The starting design was a 120-residue nanobody (VHH) modelled against ribonuclease VapC from the Terrabacteria group. No assay was carried out: the structures and all effects on binding are a model's predictions.

Target sequence: MTIVVDASFVVAALVDSGPVGTWADRTLESDDLAAPHLMPVEAANILRRAAQSGQITGDAASLVHADLLALSVVYFSYEPFGTRVWELRDNVTCYDAWYVALAEYLDTSMATLDRKLTKASGVRCSFLTPPKED

Starting nanobody: QVQLQESGGGLVQAGGSLRLSCAASGRSISDYAVAWFRQTPGKEREFVAAIAGSRDIPLYADSVKGRLTISRGNAKNTVSLQMNVLKPDDTAVYYCAARERRSGGRTIYWGQGTQVTVSS

Predicted structure:
């Protein structure tokens, strides 16, 4: 089964030791992965900022970035999805719309940490989000 | 939990070769993403090479591409760095580092380092 993964989900899978990270890591292992070409760039930037703020060391960020580059992900270009992204532009950011459009095209779920995205109008894919804590 | 020990450093003439080894104990090295870093006095530690992902994809800094080869020896619980065509600029202390691949990837376990000296 193929799932669409966003950058925050992937970074959580690679670095977060808490329940969200554990869930993301198991989800990442369970399925074939698809993403827009933007995903690794966004993930790299998350790692860069985390290192700059001291949340992780620069060396840890380099190791996590290596793991990111080694993930087996099928990447998709923007152009085939551009019309659908533009249709969604008033409901979600164009960044998120690219992931959503890909998930719609593949008839699959988007794995994300952003619960607000799951409530956006006009979206036609399902979502995988972290389990709620009691 | 994992303890790392580097070996294989030493003095070599430019154009020569060395093979560094990172031996793990306490845990299986296969549970870790492993990288080599190097540091010269007065400079920040820099990334050299990593073996990453479930398929052990080798990744290299641009400054060493084509000259260095990283490999994992799970039977010996080691990660090796084959270094060829060495240059004076490769002189540094080389550190092996490991990060747990799943949950808790914020902790890096470091070896004590091994000196590589490349003379002209």
């Amino acid at each position: 089964m193929t799932i669409v993964v966003d950058a925050s989900f992937v970074v959580a899978a690679l670095v977060d030791s808490g329940p969200v990270g554990t869930w993301a890591d198991r989800t990442l292992e369970s399925d074939d992965l698809a993403a827009p070409h933007l995903m690794p760039v966004e993930a790299a930037n998350i790692l860069r900022r985390a290192a700059q703020s001291g949340q992780i060391t620069g060396d840890a960020a380099s190791l996590v970035h290596a793991d990111l580059l080694a993930l087996s992900v099928v990447y998709f270009s923007y152009e085939p999805f551009g019309t659908r992204v533009w249709e969604l532009r008033d409901n979600v950011t164009c960044y998120d719309a690219w992931y959503v459009a890909l998930a719609e095209y593949l008839d699959t779920s988007m794995a994300t940490l952003d619960r607000k995205l799951t409530k956006a109008s006009g979206v036609r894919c399902s979502f995988l989000t972290p389990p709620k804590e009691d | 939990q994992v303890q790392l020990q580097e070996s294989g450093g030493g003095l070599v003439q430019a154009g020569g070769s060395l093979r560094l080894s990172c031996a793990a104990s306490g845990r299986s090295i296969s549970d870790y993403a492993v990288a080599w870093f190097r540091q010269t006095p007065g400079k920040e530690r820099e990334f050299v090479a990593a073996i990453a992902g479930s398929r052990d994809i080798p990744l290299y800094a641009d400054s060493v591409k084509g000259r260095l080869t990283i490999s994992r020896g799970n039977a010996k619980n080691t990660v090796s760095l084959q270094m060829n065509v060495l240059k004076p600029d490769d002189t540094a202390v080389y550190y092996c580092a490991a990060r747990e691949r799943r949950s808790g990837g914020r902790t890096i376990y470091w070896g004590q380092g091994t000196q590589v000296t490349v003379s002209s």

Residues are numbered sequentially along each chain, with no antibody scheme. The nanobody lay along the target helix running from D59 to A70. Its framework residues F37, R45 and W110 gathered around target D59, while CDR2 covered the far end. From CDR3, R99 hydrogen-bonded to the backbone of target L14 and formed a salt bridge with D67, and R102 reached target D25 and E29. Each step below mutated the parent, the best nanobody up to that point.

Step 1, A33F + L59F + R101V, was computed to be strongly unfavorable, with no reliable pose. In the parent, A33 had grazed target L63 and D67, L59 had rested on A66 and L69, and R101 had brushed L14. The new aromatic rings may have crowded the helix, but the mutations cannot be separated.

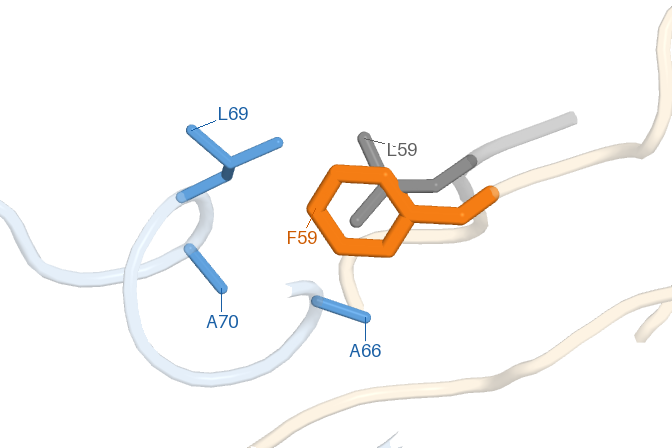
L59F beside target A66, L69 and A70, with the old side chain gray, the new one orange and the target's residues blue. Only one of the repeated predictions is pictured each time, with dashes for its possible hydrogen bonds; the text follows the consensus of the predictions, so the two can differ.

Step 2, I57W + R99Y, left predicted binding about the same. Y99 kept the arginine's hydrogen bond to the target L14 backbone and its packing on L63 and V64, but gave up the D67 salt bridge. W57 only skimmed target L69 and A70, whereas isoleucine had sat against A70. Binder R101 gained packing on L14 and a salt bridge with D25, so gains and losses may have cancelled. The parent was kept.

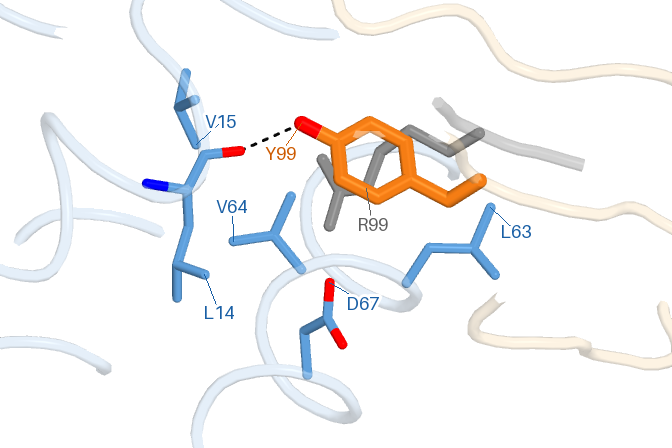
R99Y with target L14, V15, L63, V64 and D67.

For step 3, R99L + R102H + R106K, the predicted effect was strongly negative, and the complex could not be placed with confidence. Leucine can supply neither the side-chain hydrogen bond nor the salt bridge that R99 had made. The parent's R102 links to target D25 and E29, and its R106 contact with target I56, were put at risk at the same time.

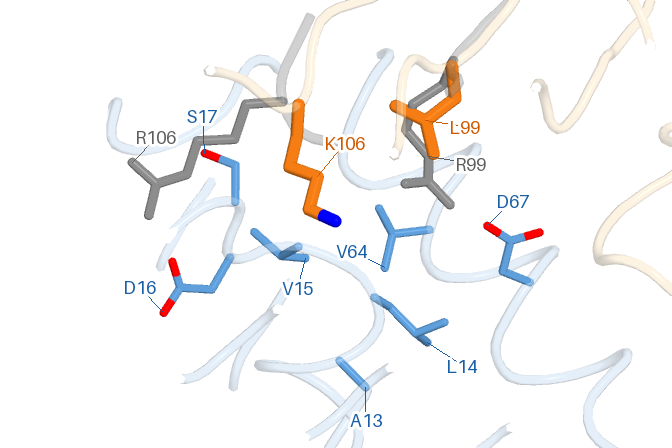
R106K and R99L with target A13 to S17, V64 and D67.

Step 4, R99V + R106E, was predicted to bind far more weakly and also yielded no dependable pose. Valine is short and has no side-chain donor for the target L14 backbone. Glutamate reversed the charge of a residue that had lain against target I56, on a generally acidic face. Either could have been responsible.

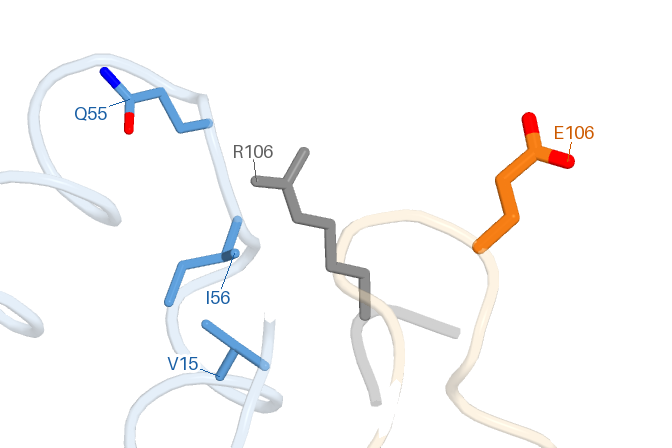
R106E, laid onto the earlier design's pose, near target V15, Q55 and I56.

In step 5, R102H was computed to be roughly neutral and was not adopted. Histidine still lay against target D25 and E29, with a hydrogen bond to D25 in place of the salt bridges. A full positive charge therefore seemed dispensable at this position.

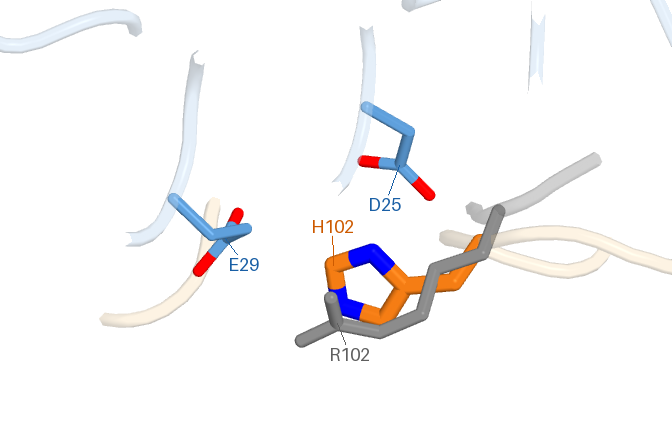
R102H facing target D25 and E29.

Step 6, A52P + L59F, was expected to reduce affinity sharply, and no trustworthy pose emerged. Both CDR2 residues had lain on the target helix, A52 against A66 and D67, and L59 against A66 and L69. Proline might have distorted the loop, or phenylalanine might have been too bulky. L59F also featured in step 1, but was never tested alone.

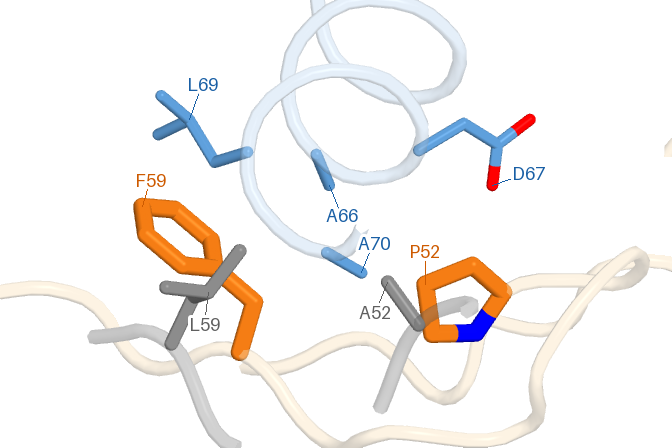
A52P and L59F with target A66, D67, L69 and A70.

Step 7, R106K, was predicted to bind more tightly and became the parent. Arginine had rested on target I56, whereas lysine lay along L14, V15 and D16 and hydrogen-bonded to the A13 backbone. Its compact amine probably suited the carbonyls exposed where that helix ends. With R102H tolerated as well, R99L became the likeliest cause of the loss in step 3.

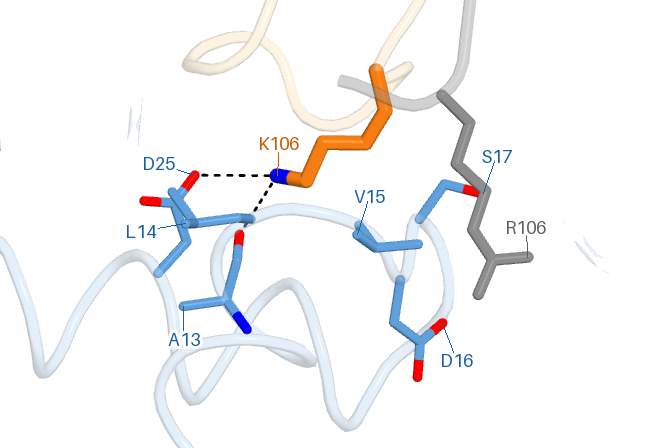
R106K with target A13 to S17 and D25, the old binder laid onto the new pose.

Step 8, A33P + S103G, made little predicted difference and was set aside. Proline grazed target L63 and D67 just as alanine had, and position 103 in CDR3 had no lasting target contact with either residue. Binder R102 picked up packing and a salt bridge with D25, to no evident benefit.

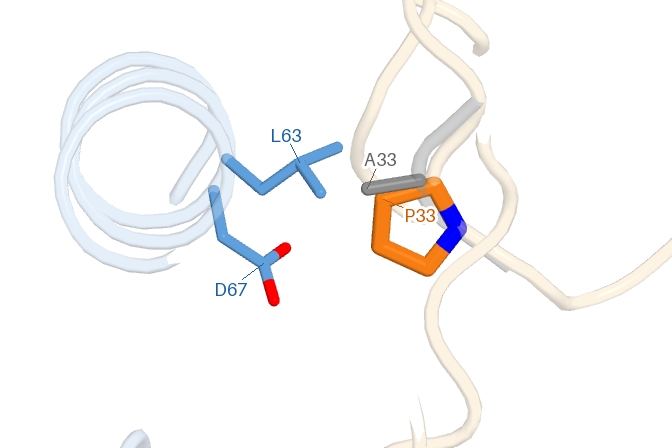
A33P near target L63 and D67.

Step 9, R99L + R102S, was computed to be highly unfavorable, leaving the pose unresolved. Serine is too short to be likely to replace R102's salt bridge with target E29, and leucine again removed the donor to the L14 backbone. The pattern pointed to position 99, although serine may have contributed.

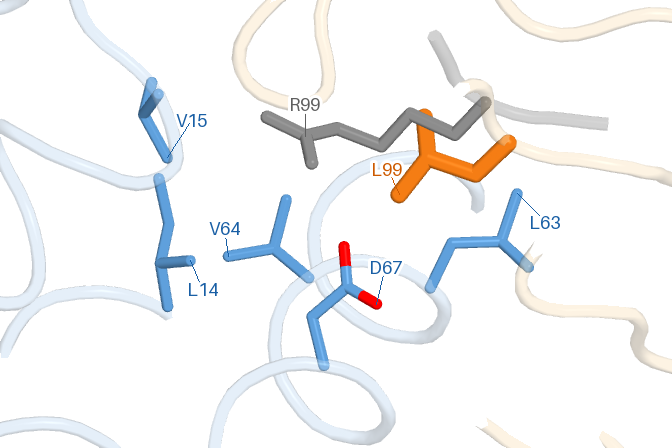
R99L among target L14, V15, L63, V64 and D67.

The predicted effect of step 10, L59R, was strongly negative. Arginine stayed against target L69 and added a hydrogen bond to its backbone, but lost leucine's contact with A66. Binder A35 and A52 also came away from target L63 and A66, and R102 lost E29. A long, charged side chain on this nonpolar patch apparently unseated the nanobody, which the new hydrogen bond could not offset.

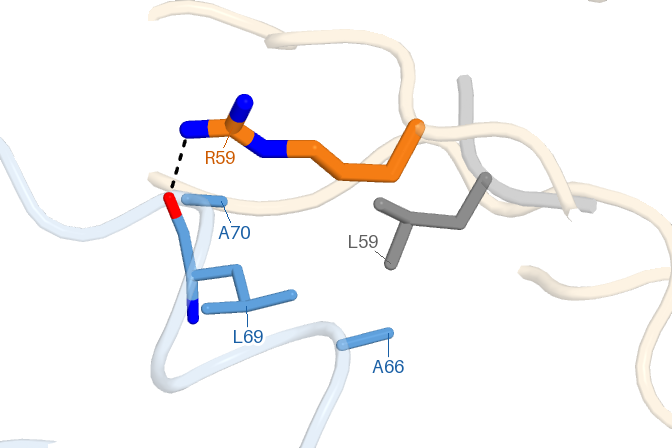
L59R with target A66, L69 and A70.

Step 11, Y32L, was expected to reduce affinity. Neither residue at this CDR1 position made sustained contact with the target, so the contacts do not explain the result. The tyrosine may have helped support the binder's own loops.

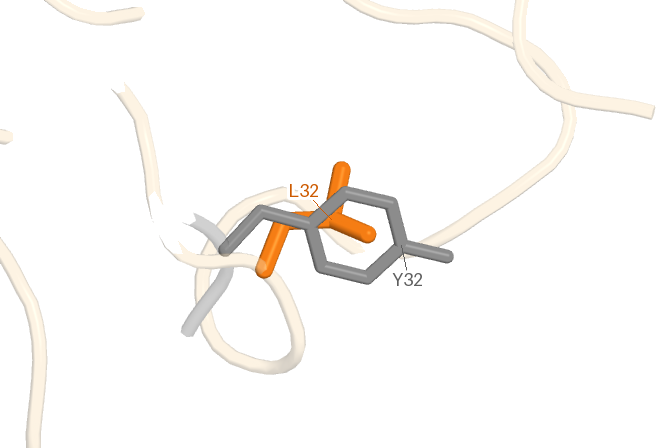
Y32L, with no target residue close enough to be drawn.

Step 12, A33P + S54A + G105E, was predicted to bind more weakly. P33 settled onto target D67 and binder R101 onto D25, while E105 only brushed S17, as glycine had. Position 54 in CDR2 stayed off the interface. Binder K106, however, lost its hydrogen bond to the A13 backbone, a plausible source of the decline.

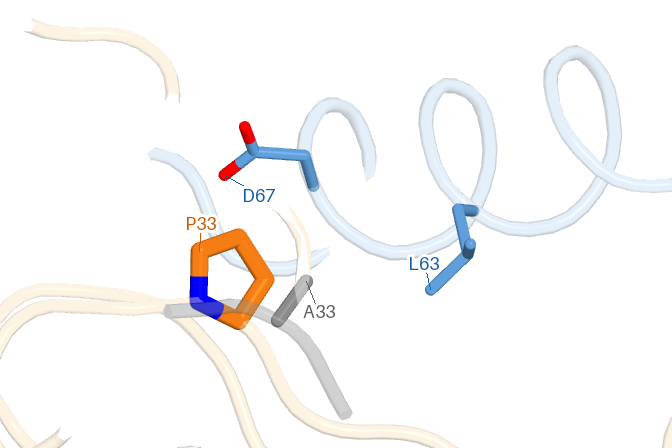
A33P beside target L63 and D67.

Step 13, G53N + I57V + I108Y, was computed to be very unfavorable and gave no credible pose. G53 had sat just off target D67 and A70, I57 on A70, and I108 on A60 and L63. Adding bulk at 53 or 108 could have pushed the helix away, and shortening 57 could have weakened its contact, but no mutation was isolated.

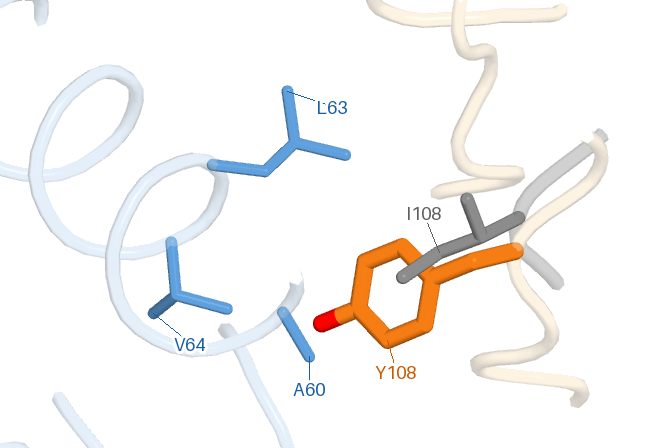
I108Y against target A60, L63 and V64.

For step 14, S54A, the predicted effect was negative. Neither serine nor alanine engaged the target, yet binder K106 lost its A13 hydrogen bond and its packing on D16. This echoed step 12 and suggested an indirect effect on how CDR3 sat, by a route the contacts do not reveal.

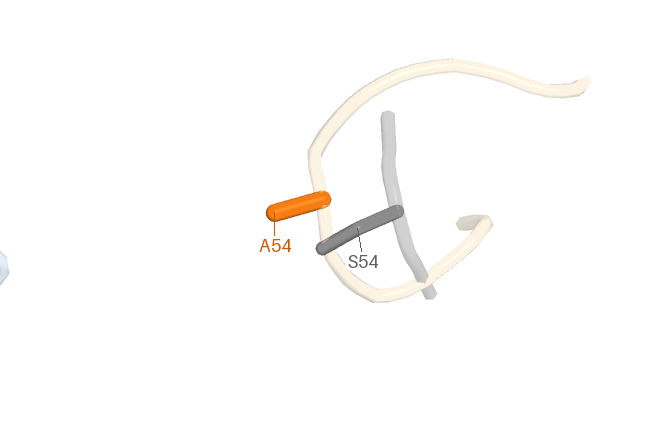
S54A, with no target residue near enough to show.

Step 15, P58T + R99Y, was expected to enhance affinity, and both mutations were carried forward. Y99 again kept the hydrogen bond to the target L14 backbone and the packing on L63 and V64, without the D67 salt bridge. A ring tipped with a hydroxyl seems well suited to a nonpolar patch with a backbone acceptor beside it. Position 58 in CDR2 made no steady contact before or after, though removing proline may have relaxed the loop, so neither mutation can take sole credit.

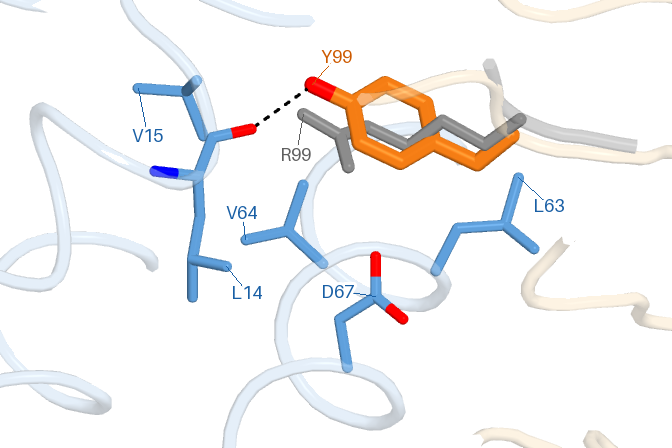
R99Y surrounded by target L14, V15, L63, V64 and D67.

Step 16, Y99I + R101L + R102H, was predicted to bind much more weakly, with no well-defined pose. Isoleucine removed the donor to the target L14 backbone. R101, which had lain on L14 and paired with D25, lost its charge, and R102, which had paired with E29, became histidine. CDR3 probably gave up too much of its polar anchoring at once.

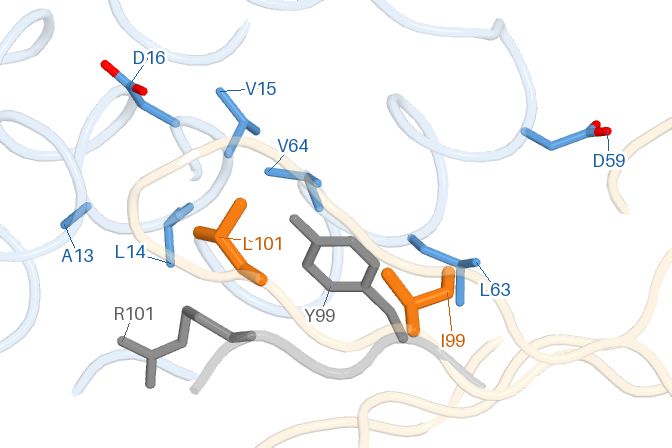
R101L and Y99I, laid onto the earlier design's pose, with target A13 to D16, D59, L63 and V64.

Step 17 repeated S54A on the newer parent, where it was computed to be about neutral and was not kept. The position again stayed clear of the target, and this time K106 showed no loss of contacts. The earlier penalty may thus have depended on the surrounding sequence.

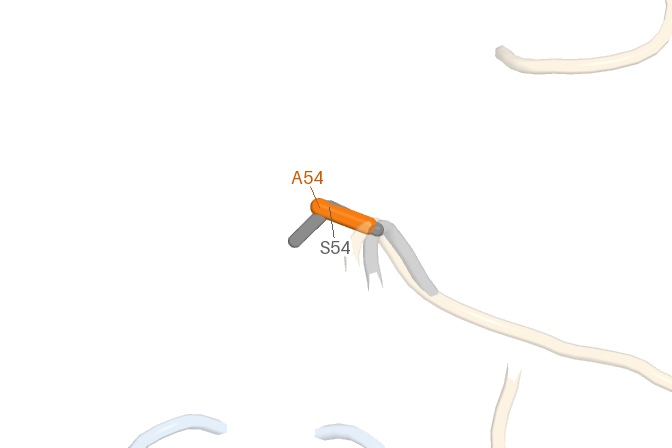
S54A, with no target residue within drawing range.

Step 18, A33P + S103G + G105E, was computed to be favorable and became the parent. P33 went from grazing target D67 to resting on it, position 103 stayed free, and E105 merely brushed S17. Binder K106 gained a hydrogen bond to the D16 backbone and exchanged packing on S17 for a hydrogen bond through its own backbone, while R102 lost its E29 salt bridge. The CDR3 mutations may have reshaped the loop around the lysine, but individual contributions remain unknown.

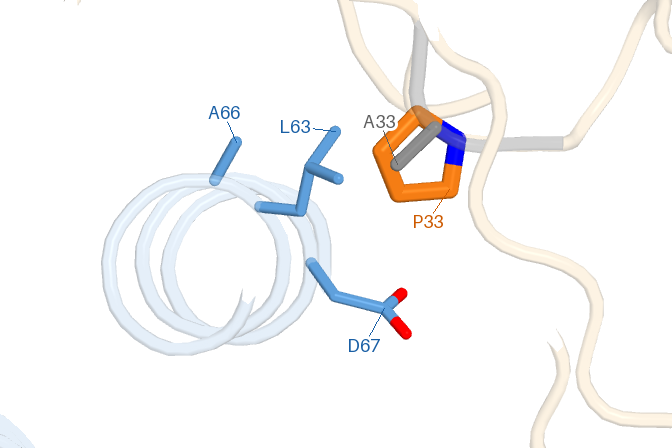
A33P with target L63, A66 and D67.

That design was the best overall and was predicted to bind far more tightly than the start, with a confidently modelled interface. It carried A33P + P58T + R99Y + S103G + G105E + R106K.

Final nanobody: QVQLQESGGGLVQAGGSLRLSCAASGRSISDYPVAWFRQTPGKEREFVAAIAGSRDITLYADSVKGRLTISRGNAKNTVSLQMNVLKPDDTAVYYCAAYERRGGEKTIYWGQGTQVTVSS

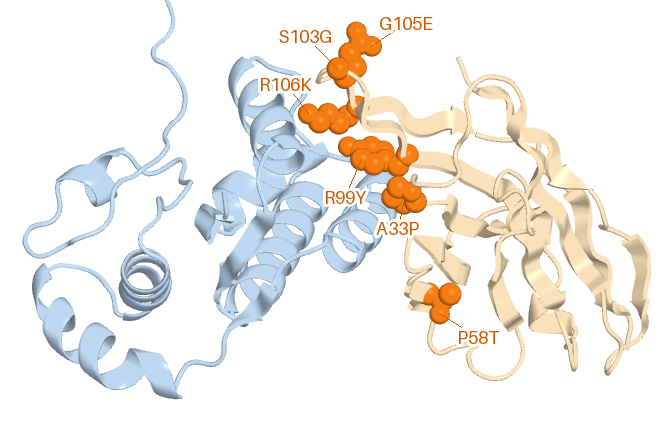
The whole final complex, with the target pale blue, the binder pale orange and side chains that differ from the start as orange spheres.

For this target, the predictions favored a close, mostly nonpolar fit along the D59 to A70 helix. Binder P33, A35, F37, F47, A52, I57, L59, I108 and W110 supplied it, with R45 pairing with target D59. Arginine at binder position 59 was disfavored, as were combinations that put phenylalanine there or added bulk at 52, 53 or 108.

In CDR3, the predictions favored lysine at 106, the only single mutation computed to help. In the final model it hydrogen-bonded to the backbone of target A13, D16 and G21 and paired with D25. Position 99 called for a long side chain, tyrosine or arginine, able to cover target L63 and V64 while donating a hydrogen bond to the L14 backbone. Every variant with leucine, valine or isoleucine there lost its pose, though each carried other mutations too. R101, which ended up bridging target D25 and D67, looked worth keeping, whereas the charge at 102 seemed optional. Outside the interface, the predictions favored leaving binder Y32 in place and gave no reason to change S54.